# Pairing a minibinder with a Roadblock/LC7 domain

An exposed β-strand offers backbone hydrogen bonds, but water can satisfy those too. A binder has to pair with it while also covering the nonpolar side chains nearby and accommodating the charged ones. That is the problem posed by this site on a Roadblock/LC7 domain-containing protein from Neptunomonas.

The target sequence: MSQLLKKLERMSGAKMSAIVMSGRPVVSTFNAEQQRLLELSKTTCEQLLTDSEQLHIVTVEDEETASFDEVHMQVNSDYVFGLRLNQRALFISIADSRSDLLKTQKTLRSARRVLNKFVDSVIAQRKSS

The starting binder, 73 residues long: QKLPIKFEVALAGVSYIESVGKRKNGTLYLIVIKFEDGKAVEVKVFKAEDEEELLDFEEFSKEDPNEYEIIYQ

Backbone model:
Amino acid sequence: MSQLLKKLERMSGAKMSAIVMSGRPVVSTFNAEQQRLLELSKTTCEQLLTDSEQLHIVTVEDEETASFDEVHMQVNSDYVFGLRLNQRALFISIADSRSDLLKTQKTLRSARRVLNKFVDSVIAQRKSS
Amino acid sequence: QKLPIKFEVALAGVSYIESVGKRKNGTLYLIVIKFEDGKAVEVKVFKAEDEEELLDFEEFSKEDPNEYEIIYQ
């Protein structure tokens, strides 16, 4: 299970990542000392995505809405990437901000399909048990 | 000027945020937020026709924003 995350970390240059479902990490490479960072990153990404949807409503003058599923932020010397997945899951990835951030963005954004397959498979296994 | 959304964040040390949205018709929106001392001080909203244009915004938005359609500033 964590082999997917470790592969994406190698390809993107990220140093830690997780998939969170129902407020809990289902798979994670965050260690014990990094759990508060994971929780704060999760909360911040969820809040920013919601606030971004509200900003879109108030700044774009037509009545059509948009889904905001991707957020990235500079946090001190870290780059935090958040991606909303199927089943209300959230993917979180953290890289050093001195790395090639455009490569990190492109790699992680393109990983949406494989991340969604993982999330869907977790749900399918729960139904079969 | 007052921002229409405050963008309060739980993480300390946030200086810069990008958020990407998509409408049902495929139109993309990029929201760029600058923070100073833990508070959002600048927000820009960009409209992109497709992912290629969005990537151009992400690459150049901090260097030359005048080349892109800014729908809120």

At the outset, the binder's first strand pairs with the target's backbone between Ser67 and Gln74, while its N-terminal loop lies along the target helix bearing Thr44, Leu48 and Leu55. All structures and binding changes here are computed, not measured. Each variant mutates the incumbent, the best binder so far, and is compared with it.

## Variant 1

Are I5V, F7Y and R23S expected to enhance or reduce affinity? Neither, so the incumbent stays.

In the loop, Val5 keeps the contacts of Ile5, and Tyr7 adds hydrogen bonds to target Asp51 and Ser52. On the first strand, Ser23 gives up arginine's salt bridge to target Asp62 and its hydrogen bond to His56. Gains and losses may cancel, or each may matter little.

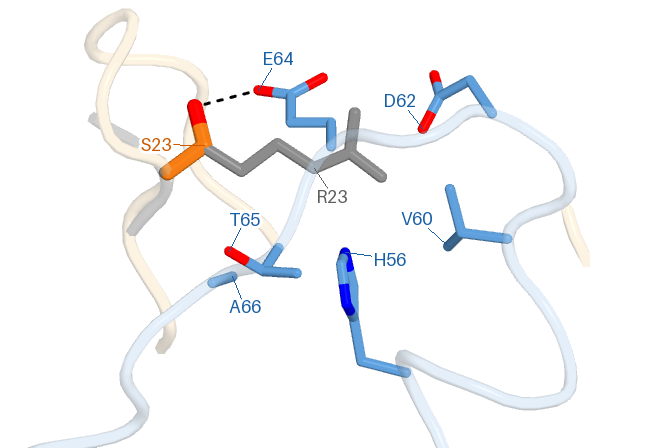
R23S near target His56, Asp62 and Glu64, with the old side chain gray, the new one orange and target residues blue. Dashes in these pictures mark polar contacts in a single prediction; only those that persist from model to model count as bonds in the text.

## Variant 2

Is the binder with S19T, F35Y and V45M predicted to be weaker or stronger? Stronger, and it becomes the incumbent.

Thr19 keeps serine's hydrogen bond to target Ser52 and, with its extra methyl group, meets Val71. On the third strand, Val45 reaches only target Leu55, whereas the longer Met45 also covers His56 and Thr59. Tyr35, on the second strand, just grazes target Leu48. Fuller packing plausibly explains the gain, though no mutation is tested alone.

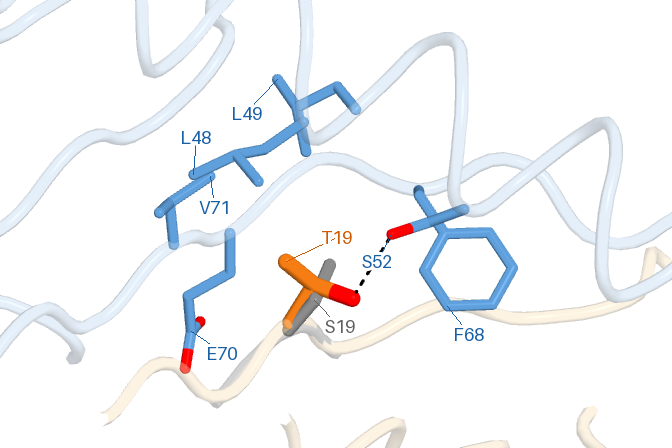
S19T among target Leu48, Ser52 and Val71.

## Variant 3

Do F7W, N25H, Y29F and D56N damage binding? They don't; predicted binding is stable, and the incumbent stands.

Trp7 extends the loop's contacts to target Leu48 but loses a backbone hydrogen bond to Asp51. His25 hydrogen-bonds to target Glu64, Phe29 trades target Val60 for Ala66, and Asn56 in the binder's helix settles against target Leu102. The new contacts bring no net benefit.

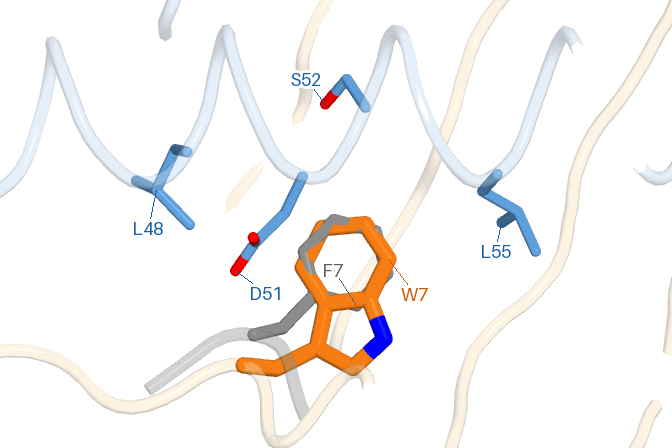
F7W beside target Leu48, Asp51, Ser52 and Leu55.

## Variant 4

Should Y16W, I17A, E18T and D56K raise or lower affinity? They are expected to do neither, and none is kept.

Trp16 adds packing against target His72, Met73, Gln74 and Tyr79, while Ala17 loses most of isoleucine's hold on Leu48 and Met73. One may compensate for the other. Thr18 preserves the backbone pairing with target His72, and Lys56 makes no lasting contact.

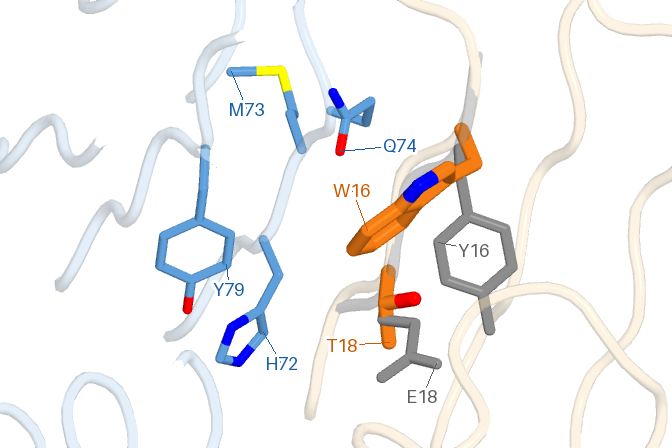
Y16W and E18T by target His72, Met73, Gln74 and Tyr79.

## Variant 5

Weaker or stronger: the binder with E18D, V20A and F57H? Much weaker in the prediction, so it is discarded.

The model can no longer place the binder reliably. In the incumbent, Glu18 and Val20 pair with the target's strand, and Phe57 in the helix rests on target His72. Aspartate and alanine favor β-structure less than the residues they replace, so the pairing may suffer, but the blame cannot be divided.

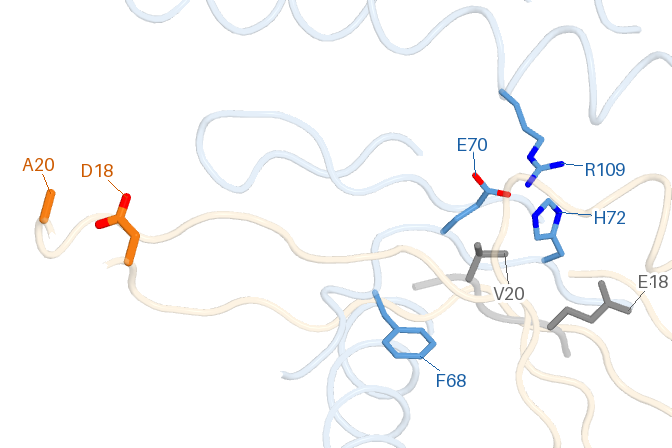
V20A and E18D, overlaid on the incumbent's pose, near target Phe68, Glu70 and His72.

## Variant 6

Is binding harmed by K6F, I31V and K62Q? It isn't; modelled binding holds level, and the incumbent remains.

On the second strand, Ile31 touches target Ser52, Leu55 and Phe68. Valine, one carbon smaller, keeps only Phe68, a trim that seems tolerable. In the loops, Phe6 merely brushes target Asp51, and position 62 stays out of contact.

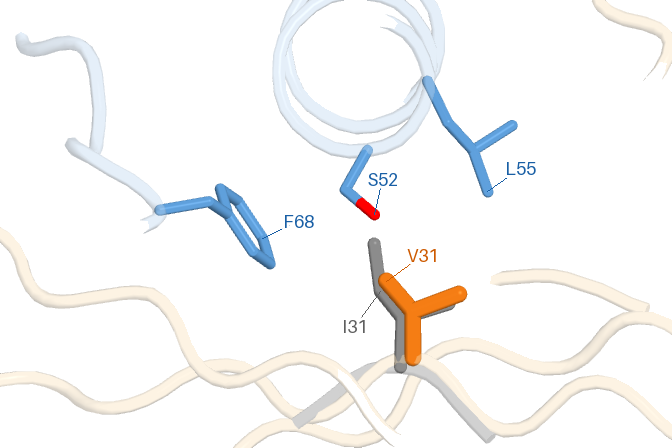
I31V facing target Ser52, Leu55 and Phe68.

## Variant 7

Are T19I, R23K and D56K expected to be affinity-enhancing or affinity-reducing? Neither, so they are not carried forward.

Ile19 exchanges threonine's hydrogen bond to target Ser52 for nonpolar contact with Leu48 and Phe68, apparently an even trade in these mixed surroundings. Lys23 retains the positive charge and the salt bridge to target Asp62. Lys56 again finds no partner.

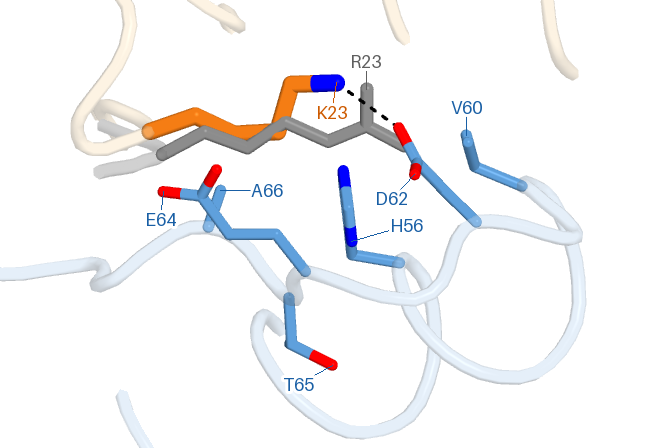
R23K near target Asp62, Glu64 and Ala66.

## Variant 8

Will the binder with I17W, Y35L and D64W be weaker or stronger? It is predicted to be far weaker, and the incumbent stays.

Trp17 touches the same target residues as isoleucine, Leu48 and Met73, while Leu35 and Trp64 have no steady partners. Binder Phe7 and Ala10 lose their backbone hydrogen bonds to target Asp51 and Thr44. The bulky indole may displace that loop, although the other mutations could affect the binder's fold.

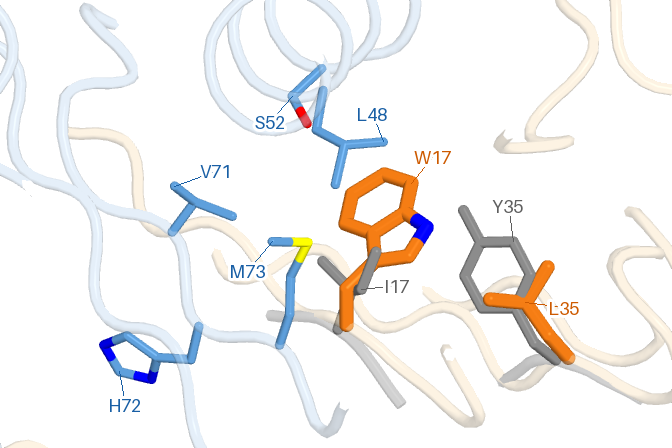
I17W and Y35L near target Leu48, Val71 and Met73.

## Variant 9

Do E18S, G21A, R23K and S61E damage binding? They do; predicted binding suffers badly, and the variant is dropped.

No dependable complex emerges. R23K is tolerated in variant 7, and position 61 starts out of contact, so suspicion falls on the other two strand mutations. Gly21 lies close to target Ala66, Ser67 and Phe68, where a methyl group may disturb the fit. Ser18 may also weaken the pairing at target His72.

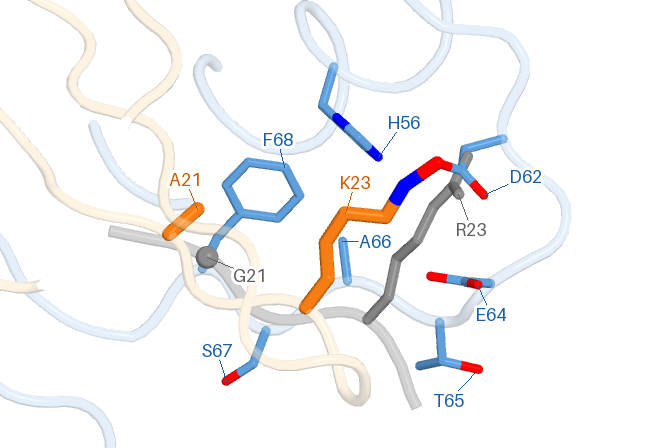
R23K and G21A beside target Asp62, Ala66, Ser67 and Phe68.

## Variant 10

Would V9I, A10V and D56W enhance or reduce affinity? The model expects neither, leaving the incumbent in place.

Ile9 meets target Thr44 and Leu48 just as valine does. Val10 gains packing on target Leu40 and Thr43 but loses the backbone hydrogen bond to Thr44. Trp56 reaches target His72. Extra nonpolar bulk here seems to buy little.

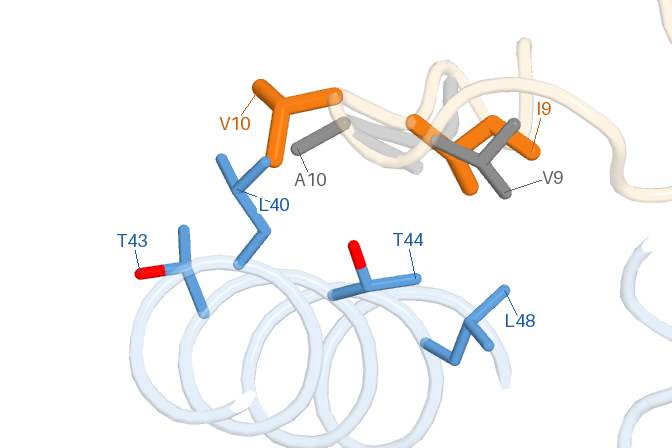
A10V and V9I along target Leu40, Thr43, Thr44 and Leu48.

## Variant 11

Weaker or stronger: the binder with A10L, R23K, M45I and E58L? Neither, by prediction, and it is set aside.

Leu58 in the helix gains contact with target His72, where glutamate only grazes Gln105. However, Ile45 loses methionine's reach to target Leu55 and Thr59, and Leu10 forfeits the hydrogen bond to Thr44. Lys23 keeps the salt bridge. These losses could mask a gain.

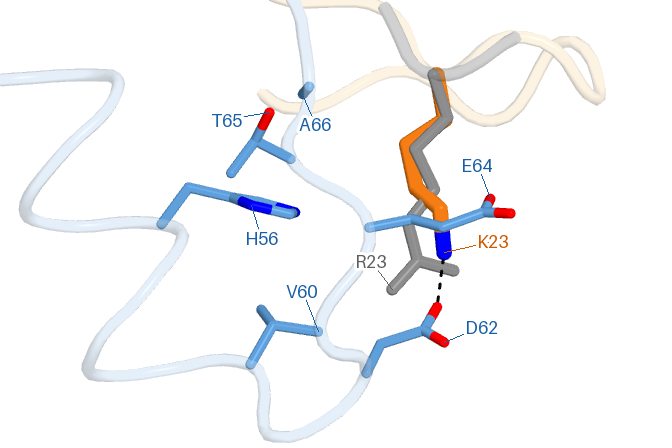
R23K with target His56, Asp62 and Glu64.

## Variant 12

Is binding impaired by A12G, S15K, K22L and I31F? It is; computed binding drops sharply, so the incumbent stands.

The binder's placement becomes uncertain. Ser15 and Lys22 normally pair with target Gln74 and Ser67, at opposite ends of the strand. Phe31 may overfill the space by target Leu55 and Phe68, which accepts isoleucine or valine, and Gly12 may loosen the loop. Any of these could be responsible.

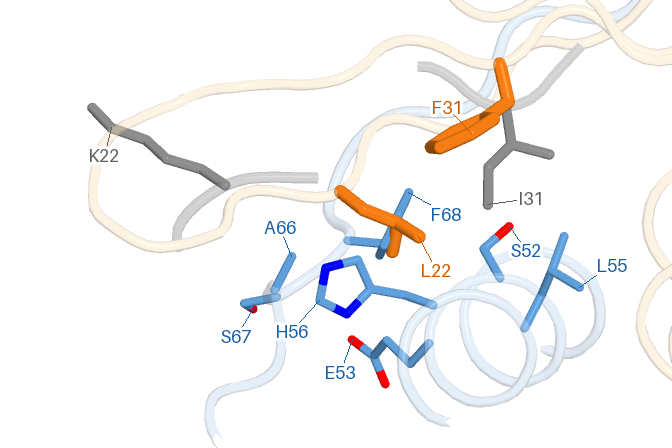
K22L and I31F, overlaid on the incumbent's pose, near target Leu55, Ser67 and Phe68.

## Variant 13

Are V20L, R23M and E67D expected to raise or lower affinity? Neither, and the incumbent is unchanged.

Leu20 preserves valine's backbone bonds to target Asp69 and Glu70. Met23 lies against target Glu64 and Ala66 but cannot form a salt bridge, which suggests, as Ser23 does, that this charge pair is dispensable. Binder position 67 remains out of contact.

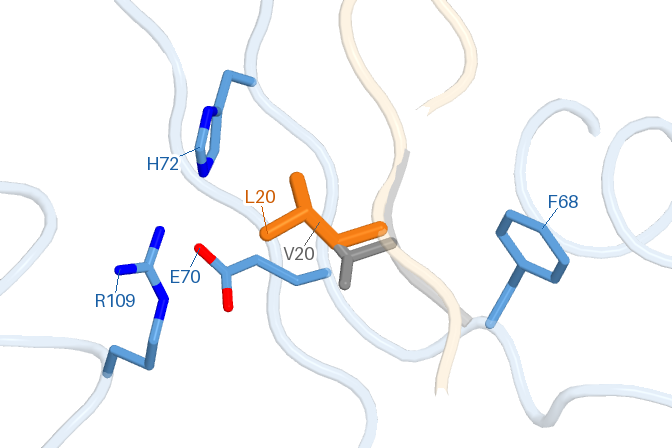
V20L beside target Phe68, Glu70 and His72.

## Variant 14

Do G21N, F57G and E58K make a weaker or stronger binder? A weaker one, the model predicts, so they are discarded.

Asn21 does find room, touching target Phe68 and hydrogen-bonding to the backbone of Ser67. Gly57 loses phenylalanine's contact with target His72, and Lys58 has no steady partner. Glycine also tends to destabilize helices, making F57G a plausible cause, though Asn21 may carry a cost of its own.

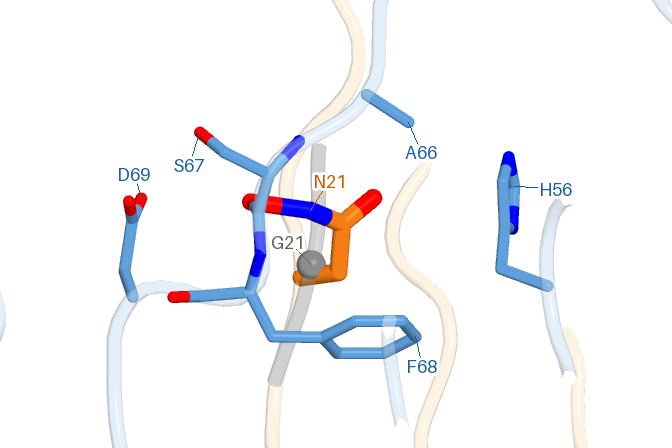
G21N next to target Ala66, Ser67 and Phe68.

## Variant 15

Do F7E, V9T, E18T and E58L damage binding? They don't; predicted binding improves, and this variant becomes the incumbent.

Glu7 abandons phenylalanine's contacts and Thr9 only skims target Thr44, while binder Pro4 and Lys6 gain contacts along the same target helix. Thr18 keeps the backbone pairing with target His72, and Leu58 packs against that histidine. Removing two glutamates near target Glu70 may ease repulsion. Yet E18T and E58L each appear in an earlier variant with no predicted gain, so the credit belongs to the combination.

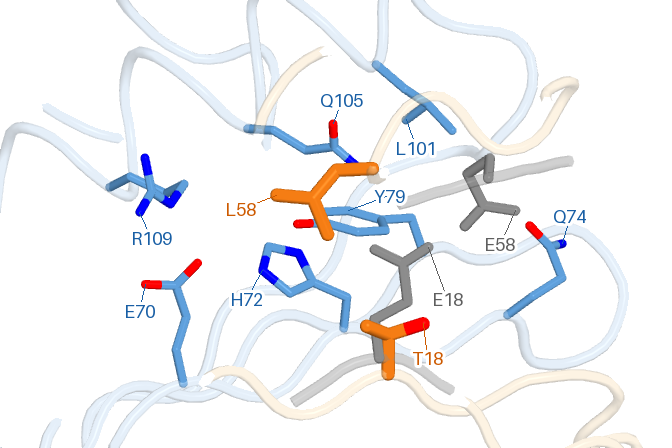
E18T and E58L around target Glu70, His72 and Gln105.

## Variant 16

Should L3I, A10G, L11M and Y72K enhance or reduce affinity? They are expected to reduce it greatly, and the incumbent stays.

Leu11 sits against target Thr44, Met73 and Val75, but methionine retains only Thr44. In the C-terminal loop, Lys72 loses tyrosine's contact with target Thr59. Ile3 gains packing on target Leu55, and Gly10 still just grazes Leu40. The loss of two nonpolar anchors, perhaps with a floppier loop, is a reasonable explanation.

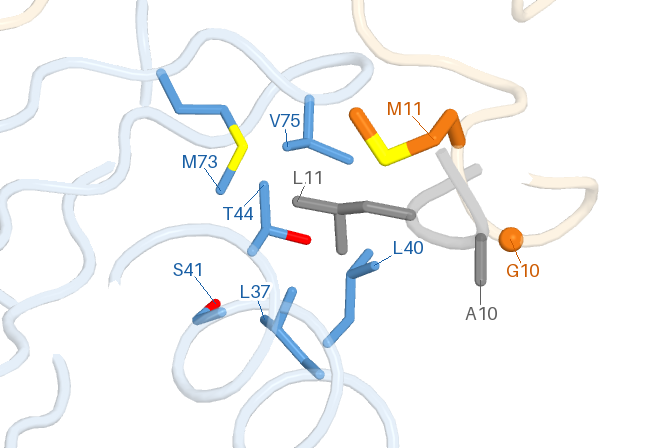
L11M and A10G near target Leu40, Thr44, Met73 and Val75.

## Variant 17

Weaker or stronger: the binder with I5K, Y29W and Y68W? Much weaker, as modelled, so it is dropped.

Lys5 loses isoleucine's packing on target Asp51 and Leu55, and neighboring binder residues Pro4 and Lys6 lose contacts too. Trp29 adds target Val60 to its His56 contact, while Trp68 stays out of contact. Since valine is tolerated at position 5, the loop probably needs a nonpolar side chain there.

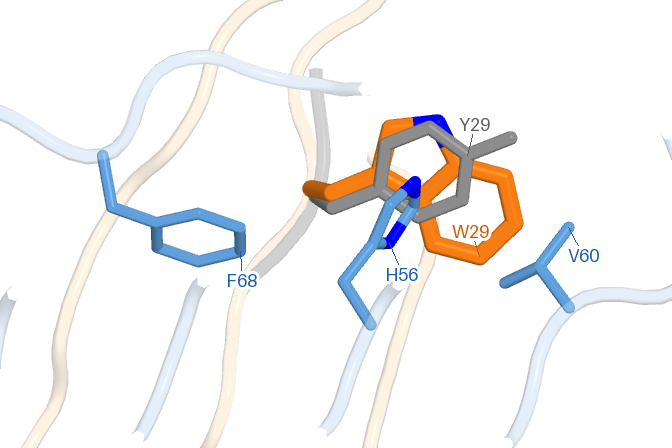
Y29W beside target His56, Val60 and Phe68.

## Variant 18

Is binding harmed by I17A, G21A and K62Q? It is; predicted binding suffers severely, and the incumbent remains.

The model finds no trustworthy arrangement. Ala17 shortens the side chain that meets target Leu48 and Met73, but it is tolerated in variant 4, as K62Q is in variant 6. G21A now appears in two variants that lose their pose, making it the leading suspect. Still, Ala17 here lacks the possible support of Trp16.

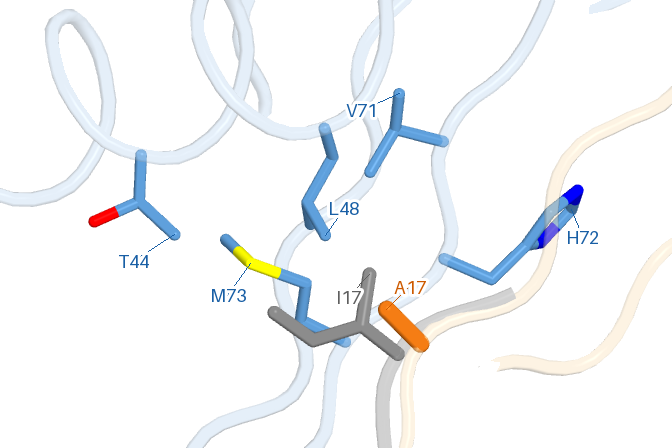
I17A facing target Leu48, Val71 and Met73.

## What the target wants

The best design is variant 15, which is predicted to bind better than the start, with a confidently modelled interface. It carries F7E, V9T, E18T, S19T, F35Y, V45M and E58L.

Its sequence: QKLPIKEETALAGVSYITTVGKRKNGTLYLIVIKYEDGKAVEVKMFKAEDEEELLDFLEFSKEDPNEYEIIYQ

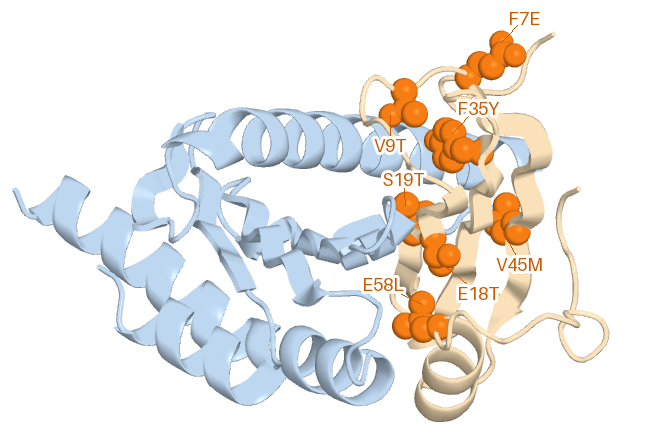
The final complex, with the target pale blue, the binder pale orange and side chains that differ from the start as orange spheres.

The predictions favor a binder whose residues 15 to 22 pair with the target's strand. Within that stretch they favor isoleucine at 17 against target Leu48 and Met73, threonine at 18, threonine or isoleucine at 19, valine or leucine at 20, and glycine at 21.

Around the strand, they favor well-fitted nonpolar side chains: isoleucine or valine at binder positions 5 and 31 against target Leu55, Leu11 against target Met73 and Val75, Met45 and Tyr72 against target Thr59, and Leu58 against target His72. Binder positions 7, 23 and 56 accept varied chemistry.

The changes to avoid are those that risk disturbing the paired strand, crowding positions 17 and 31, or stripping contacts from positions 5 and 11. Because mutations always come in groups, each of these preferences is an inference.